# Fitting a nanobody to the GrdX surface

The surface covered by this nanobody on GrdX, a protein from Peptoniphilus, centred on a highly charged loop, with strands alongside it and helical residues around the edge. Every structure and binding outcome described here was computed, and none was measured.

Target sequence: MIALKDRYIVITNNSIFKDREDTIYIEGDFIDVLKSVRDYMHKGYLAISHPLPASIRMILSPVRSVIMVDNYSDQELYNKTLEIVESSIISYTNTMGIRKPDYKNIEDYKIIDKNLLYSSFDELHKEKKLVSQLLKEVEI

Starting nanobody: QLQLVESGGGLVQAGGSMRLSCAASGTISDYSVGWHRQAPGKQRELVAKIVRGPLIYDDSVKGRFTISRDNTKNTVYLQMNSLKVEDTAVYYCAAVPLSGFGEQYWGQGTQVTVSS

Predicted structure:
């Protein structure tokens, strides 16, 4: 069980990671990353980081990276995670309305996204059994 | 660390085919793998990769190139068909460990030249 959680991929539109062998690079906006995460959930992958940023202030960020694994630990976790992904798409769409992501500051957002992604991997390496902890506590 | 050695490059006529090989010094099934290329005066660009399950291709090579892996031989392949002059480049094999978001490992490259 725990060894399967070490087998990560990243769904991202952050161009810093475009050419890495362990990323699925999405040409598009934040919402396109969320939709791709949903699509990969339906293909049997499990999102193990929250689709939305922990801070609502980051909702204007044009970039997002989401960590996924190609195995899941149980059906209940999978079903709960799929609900989180679906509700995240709805919440993002409603919160943004007609607003556009803040592309003026995209280079800063790319660096922030990179730092958050590496921090998430550091946490996973320290706490291999705590995947559900990464999915907690984002409300819009 | 992981050593990657490319082979199979050379000169080929436009419209021809060529197969590149990338021999790995370790267990290649523990890695996500890919092929990149760098044409003269251009930045290195991804050509094809295996991301756990999905095969990902650059739009310029879709339908013409096929990436594959033979875990028993610890070798990654790039089958290139219907070659064009713009496919001329140094081709590099790359790999990233499946565990963690680690550093890429690179081969030395193999030259592919497509003549008209």
């Amino acid at each position: 069980m725990i060894a399967l959680k070490d087998r990560y991929i990243v769904i991202t539109n952050n161009s810093i990671f475009k050419d890495r062998e362990d990323t699925i690079y999405i040409e598009g906006d934040f919402i396109d990353v969320l939709k791709s995460v949903r699509d990969y959930m339906h293909k049997g992958y499990l999102a193990i980081s929250h689709p939305l940023p922990a801070s609502i202030r980051m909702i204007l960020s044009p970039v997002r990276s989401v960590i996924m694994v190609d195995n899941y630990s149980d059906q209940e976790l999978y079903n709960k995670t799929l609900e989180i992904v679906e509700s995240s798409i709805i919440s993002y769409t409603n919160t943004m309305g007609i607003r556009k992501p803040d592309y003026k500051n995209i280079e800063d957002y790319k660096i922030i996204d990179k730092n958050l992604l590496y921090s998430s991997f550091d946490e996973l390496h320290k706490e291999k059994k705590l995947v559900s902890q990464l999915l907690k506590e984002v409300e819009i | 660390q992981l050593q990657l050695v490319e082979s199979g490059g050379g000169l080929v006529q436009a419209g021809g085919s060529m197969r590149l090989s990338c021999a790995a010094s370790g267990t290649i099934s523990d890695y996500s793998v890919g092929w990149h290329r760098q044409a003269p005066g251009k930045q290195r660009e991804l050509v094809a990769k295996i991301v756990r399950g999905p095969l990902i291709y650059d739009d310029s090579v879709k339908g013409r190139f096929t990436i594959s892996r033979d875990n028993t031989k610890n070798t990654v392949y790039l089958q290139m068909n219907s070659l064009k002059v713009e496919d001329t480049a140094v081709y590099y094999c790359a790999a990233v460990p499946l565990s963690g978001f680690g550093e890429q490992y690179w081969g030395q490259g193999t030259q592919v030249t497509v003549s008209s």

Numbering runs sequentially along each chain, with no antibody scheme. In the starting model, the binder's His36, Lys49 and Gln104 hydrogen-bonded to the target stretch from Asp19 to Thr23. CDR2 lay across target Ile9 and Ile24, while Phe101 of CDR3 nestled among target residues including Val10, Phe17, Leu117, Tyr118 and Phe121. Each trial made replacements in the best design so far, called the baseline, and was compared with it.

## Trial 1: S32K and G34H

The predicted verdict on S32K with G34H was strongly detrimental. In CDR1, Ser32 had rested against target Glu21 and Asp22, and Gly34 had just grazed Glu21. Lysine might seem a natural partner for those acids, but the variant could not be placed reliably on the target. Crowding by either larger side chain was a plausible cause.

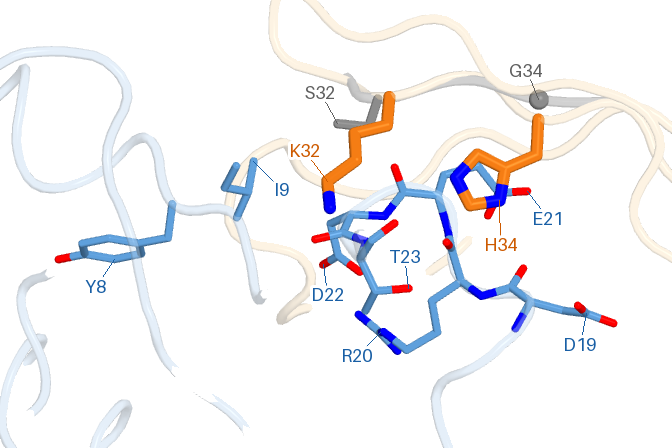
S32K and G34H overlaid on the baseline pose near target Glu21 and Asp22, with old side chains gray, new ones orange and target residues blue. In every panel, a dashed line is a polar contact in that particular model; a bond that most other predictions lack is treated as absent in the text.

## Trial 2: G34N and V51S

Taken as a pair, G34N and V51S were predicted to bind far less tightly than the baseline. Val51 in CDR2 had touched target Ile9, Asp22, Thr23 and Ile24, and the variant gave no dependable binding mode. Serine may have given up useful nonpolar packing, or asparagine may have crowded target Glu21.

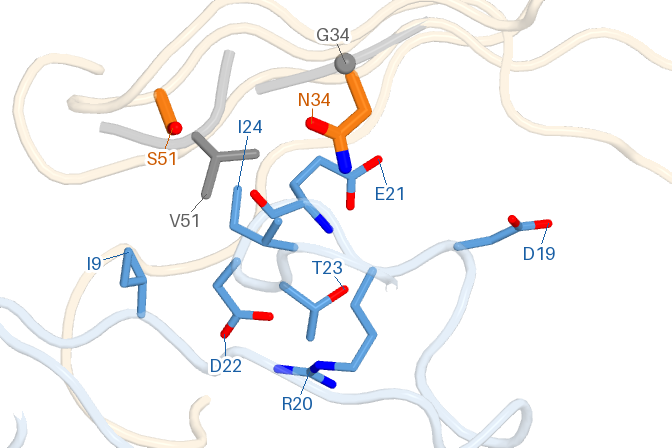
G34N and V51S overlaid on the baseline pose, with target Ile9, Glu21 and Ile24.

## Trial 3: R52D

The short version for R52D: much worse predicted binding. Arg52 in CDR2 had lain against target Arg7 and Ile9 and formed a salt bridge with target Asp70. Aspartate removed the like charge beside Arg7, yet no convincing complex emerged. It probably sacrificed packing while setting one acid against another at Asp70.

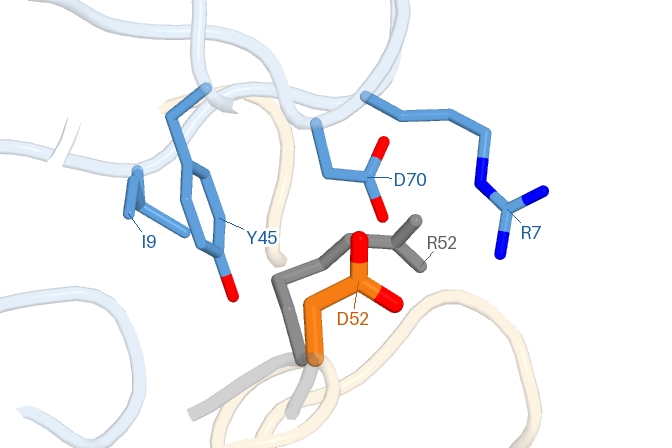
R52D overlaid on the baseline pose, with target Arg7, Ile9, Tyr45 and Asp70.

## Trial 4: V33R

For V33R, the computed verdict was detrimental. This CDR1 position only brushed target Glu21, whether it held valine or arginine. Elsewhere the binder even gained contacts, including backbone hydrogen bonds from Gly34 to target Glu21 and from Phe101 to target Tyr8, so the contacts did not explain the decline.

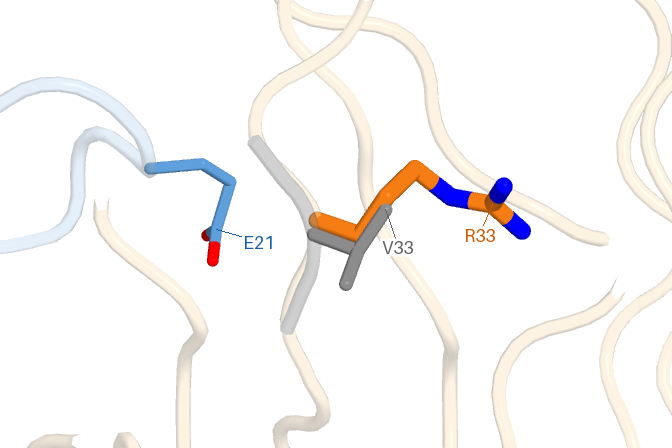
V33R beside target Glu21.

## Trial 5: A94R

Taken alone, A94R was expected to bind much less tightly than the baseline. Ala94, at the base of CDR3, had made only glancing contact with target Glu21. Arginine could in principle pair with that acid, but the modelling found no trustworthy arrangement, suggesting too little room for it.

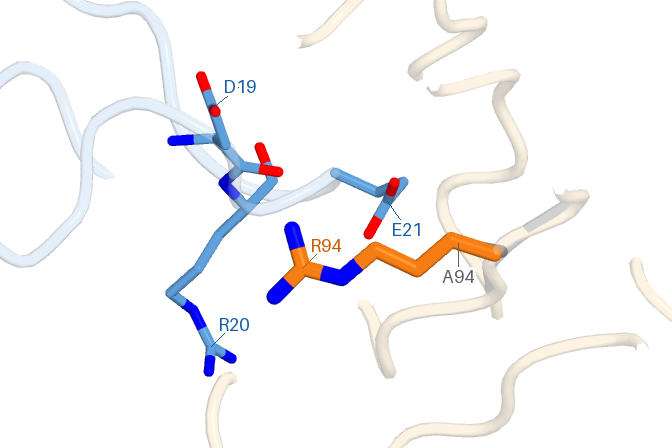
A94R overlaid on the baseline pose near target Asp19, Arg20 and Glu21.

## Trial 6: V51A and R52Y

In short, V51A with R52Y gave worse predicted binding. The binder's Ala51 kept little of valine's packing against the target strands. Its neighbour Tyr52 still met target Arg7 and made a backbone hydrogen bond to target Tyr45, but the Asp70 salt bridge disappeared. Binder Lys49 also lost a hydrogen bond to target Thr23, and binder Pro54 left target Ile24. CDR2 seemed to have loosened, though neither replacement could be singled out.

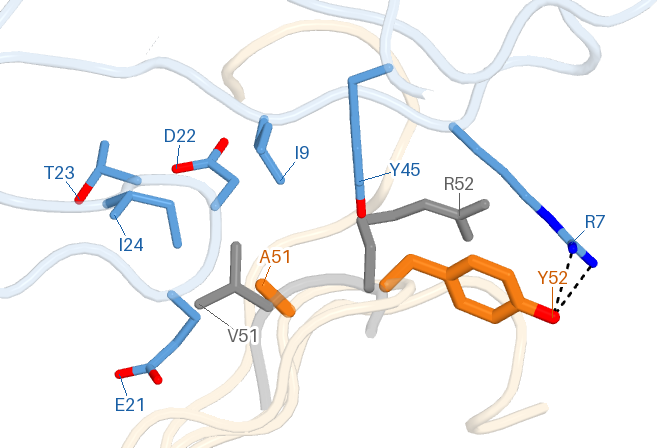
V51A and R52Y with target Arg7, Ile9, Ile24 and Tyr45.

## Trial 7: I56K

I56K came out as strongly detrimental in the prediction. Ile56 in CDR2 had leaned on target Ile24, a simple hydrophobic pairing, and with lysine the nanobody had no well-defined position. Putting a charge against that nonpolar side chain was the likely problem.

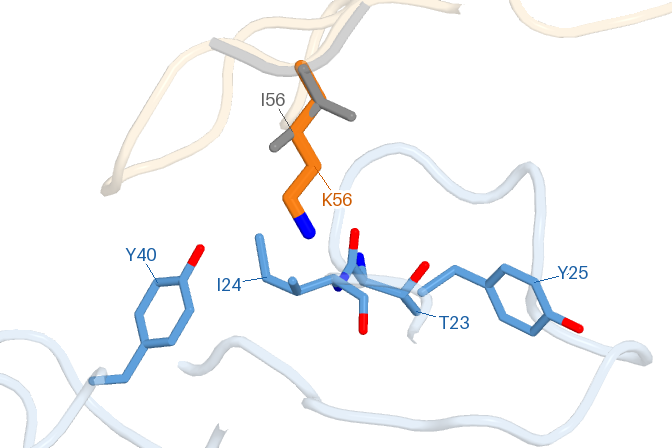
I56K overlaid on the baseline pose near target Ile24 and Tyr40.

## Trial 8: S32A

On its own, S32A was predicted to bind more tightly than the baseline. The binder's Ala32 sat against target Glu21 and Asp22 just as serine had, so the contacts offered no clear reason. Perhaps alanine filled the space without partly burying an unpaired hydroxyl. S32A was carried forward into the baseline.

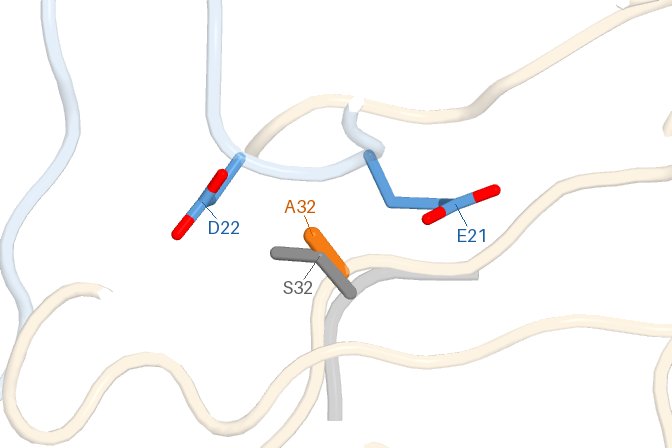
S32A beside target Glu21 and Asp22.

## Trial 9: A94R

The short version for A94R, now alongside Ala32: much worse expected binding. As before, exchanging the binder's small alanine near target Glu21 for arginine left no credible complex. The CDR1 replacement had apparently done nothing to accommodate it.

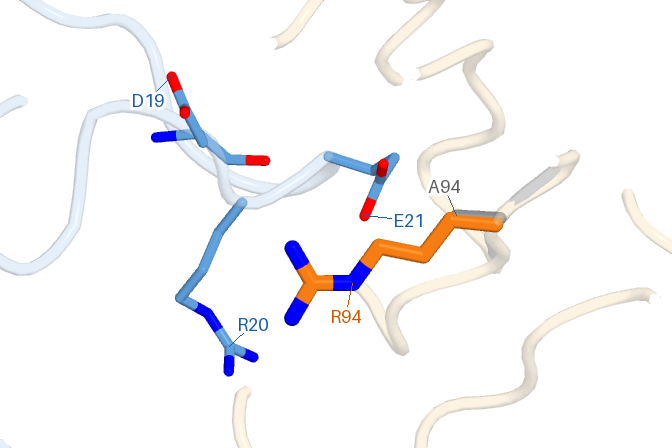
A94R overlaid on the baseline pose, with target Asp19, Arg20 and Glu21.

## Trial 10: A32T

The modelled verdict on A32T was detrimental. The binder's Thr32 held on to target Glu21 but lost Asp22. Despite some gains elsewhere, binder Val51 came away from target Asp22 and Ile24, and binder Lys49 lost a hydrogen bond to target Thr23. The branched side chain may have nudged the target loop out of its fit with CDR2.

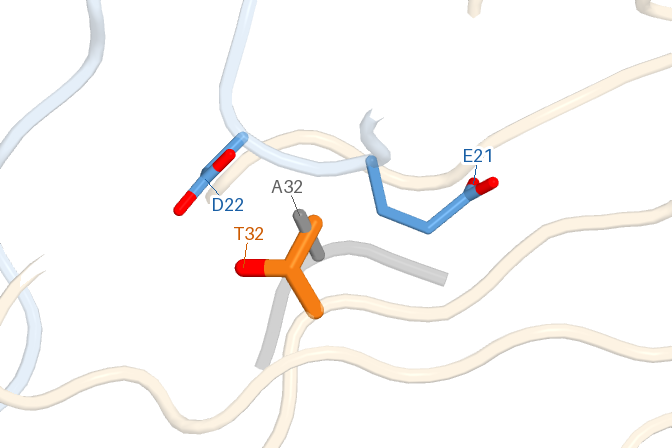
A32T beside target Glu21 and Asp22.

## Trial 11: K49D and G102E

Together, K49D and G102E were predicted to bind far less tightly than the baseline. Lys49 in CDR2 had hydrogen-bonded to the target backbone at Arg20 and Thr23 while lying against Glu21, and Gly102 in CDR3 had bonded through its backbone to Arg20. The variant could not be docked with confidence. Aspartate would be a poor substitute for a long, positive hydrogen-bond donor, although this trial did not separate the replacements.

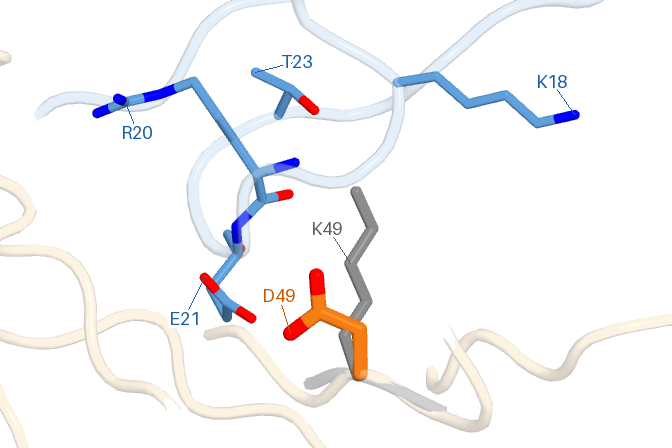
K49D overlaid on the baseline pose, with target Lys18, Arg20, Glu21 and Thr23.

## Trial 12: V33M

In brief, V33M brought no real change in predicted binding. Methionine, like valine, scarcely reached target Glu21. This binder position thus tolerated a longer nonpolar side chain better than it had tolerated arginine, but the baseline kept valine.

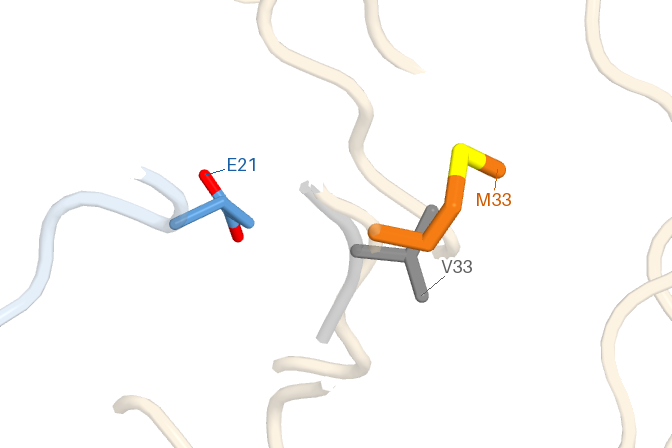
V33M beside target Glu21.

## Trial 13: R52Y and L98W

For R52Y with L98W, the computed verdict was inconsequential. The binder's Tyr52 touched target Arg7, Tyr45 and Asp70, exchanging the salt bridge to Asp70 for a hydrogen bond. In CDR3, Trp98 stayed against Arg7 but lost leucine's backbone-to-backbone bond with target Tyr8. The replacements may each have been neutral or may have cancelled out, and neither was kept.

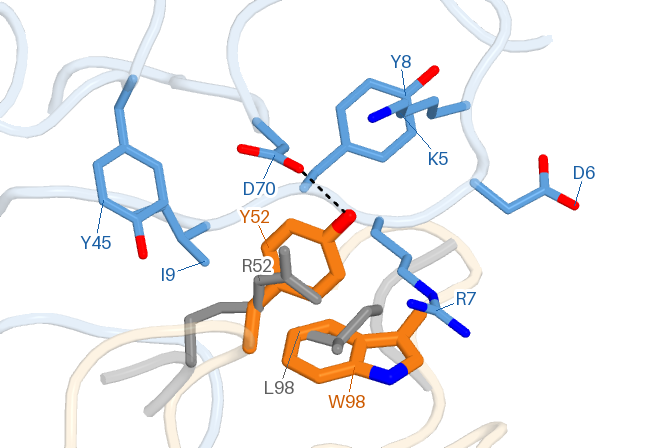
R52Y and L98W with target Arg7, Tyr8, Tyr45 and Asp70.

## Trial 14: R52K and Q104K

Taken together, R52K and Q104K were expected to bind more tightly than the baseline. The binder's Lys52 reproduced arginine's contacts, including the salt bridge with target Asp70. In CDR3, Lys104 turned glutamine's hydrogen bond with target Glu21 into a salt bridge and also bonded to the backbone of target Asp19. Binder Gly100 gained a backbone bond to target His125, while binder His36 lost its packing against Asp19. The new charge pair was the most plausible benefit, though it was never tested separately. Both replacements joined the baseline.

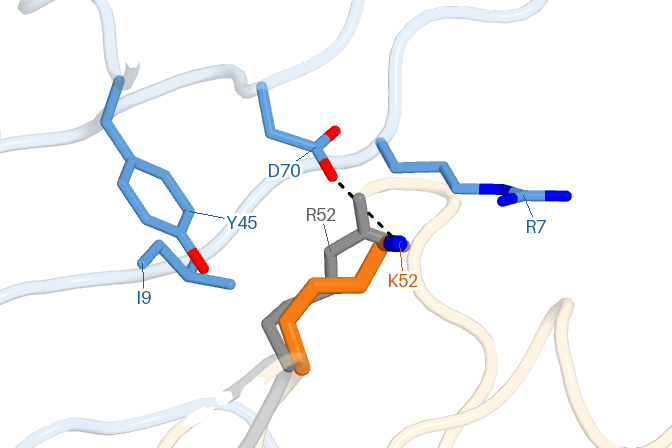
R52K with target Arg7, Ile9, Tyr45 and Asp70.

## Trial 15: A94T

The short version for A94T: far worse modelled binding. Alanine's light touch on target Glu21 gave way to a complex too uncertain to interpret. Threonine is uncharged and only modestly larger, so together with the arginine results this pointed to a tight size limit at binder position 94.

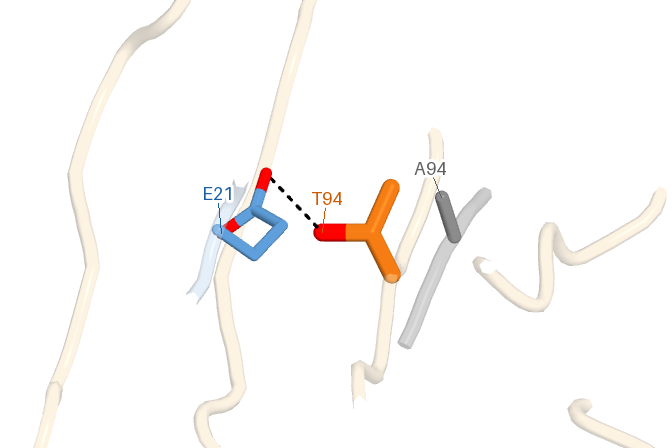
A94T beside target Glu21.

## Trial 16: S29I and L98E

The prediction rated S29I with L98E strongly detrimental. In CDR1, Ile29 made a backbone hydrogen bond to target Arg7, which serine had hardly reached. The binder's Glu98 kept leucine's contacts and added a salt bridge to the same arginine. However, binder Pro54 lost target Ile24 and Tyr40, and binder Gly100 lost its bond to target His125. The local gains may have come at the expense of the wider fit.

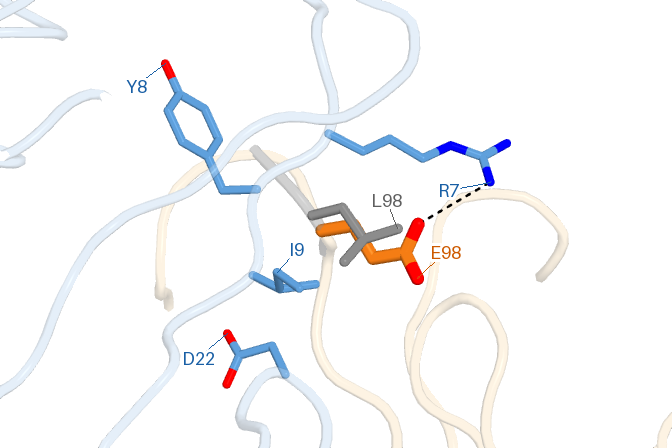
L98E with target Arg7, Tyr8, Ile9 and Asp22.

## Trial 17: A32H and I50K

As a pair, A32H and I50K were computed to bind much less tightly than the baseline. The binder's His32 remained against target Glu21 and Asp22 and added a hydrogen bond to the backbone of target Tyr8. In CDR2, Ile50 had skimmed Glu21, whereas lysine found no lasting partner on the target. Binder Asp30 lost a salt bridge with target Arg7, and binder Ile56 parted from target Ile24. Either histidine's bulk or lysine's charge could have disturbed the binder's loops.

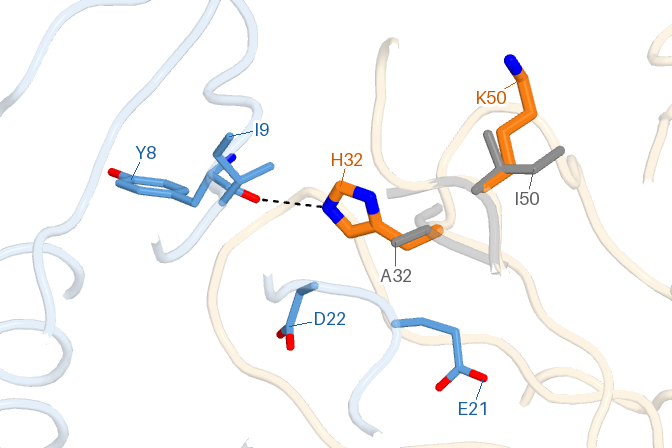
A32H and I50K with target Tyr8, Ile9, Glu21 and Asp22.

## Trial 18: K52L and G102E

In short, K52L with G102E gave better predicted binding. The binder's Leu52 gave up the salt bridge to target Asp70 but packed against Arg7, Ile9, Tyr45 and Asp70, with no positive charge to repel Arg7. Binder Glu102 kept glycine's backbone hydrogen bond to target Arg20, while binder Asp30 lost its salt bridge with Arg7. Broader nonpolar packing may have helped, as might an acid near Arg20, but their contributions were not isolated. Both replacements were kept.

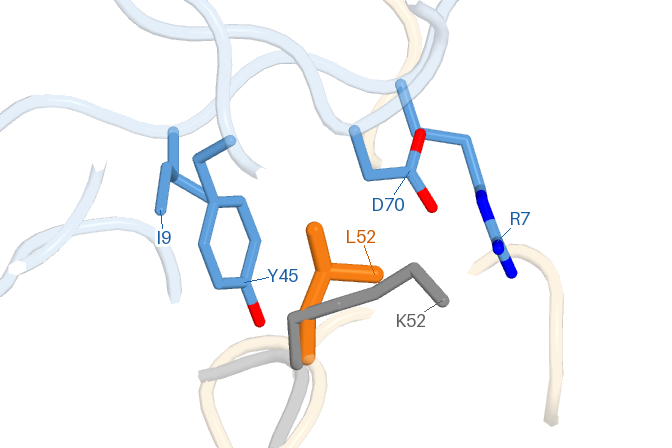
K52L with target Arg7, Ile9, Tyr45 and Asp70.

## The resulting design and what GrdX favored

The best design carried S32A, R52L, G102E and Q104K. It had a confidently modelled interface and was predicted to bind far better than the starting nanobody.

Final sequence: QLQLVESGGGLVQAGGSMRLSCAASGTISDYAVGWHRQAPGKQRELVAKIVLGPLIYDDSVKGRFTISRDNTKNTVYLQMNSLKVEDTAVYYCAAVPLSGFEEKYWGQGTQVTVSS

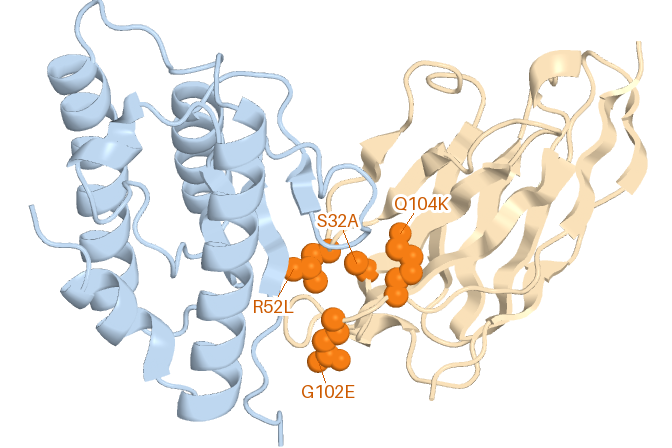
The whole final complex, with the target pale blue, the binder pale orange and the side chains of S32A, R52L, G102E and Q104K as orange spheres.

The predictions favored a binder that surrounded the target loop at Glu21 with hydrogen-bond donors and positive charge, supplied by His36, Lys49 and Lys104. Because G102E also appeared in an improved design, losing Lys49 was the likelier cause of the decline in trial 11. Close to that loop, small binder residues were preferred: alanine at 32 and 94, and probably glycine at 34, which was only changed in combination.

Around this polar centre, the models favored nonpolar contact from binder Val51, Pro54 and Ile56, near target Ile9, Ile24 and Tyr40. Binder Phe101 looked like an anchor, although it was never replaced, and binder Leu98 paired with the target backbone at Tyr8. Binder position 52 did not appear to need its salt bridge, provided the side chain could pack between target Arg7 and Asp70, as leucine did.

The replacements to avoid, by these predictions, were bulky or branched residues at binder positions 32 and 94, arginine at 33, lysine at 56, and aspartate at 52 or, probably, 49. Shrinking Val51 was also suspect. An opposite charge nearby on the target was not enough to justify a replacement, since new charge pairs seemed to help only where they fitted and left CDR2 packed against the target strands.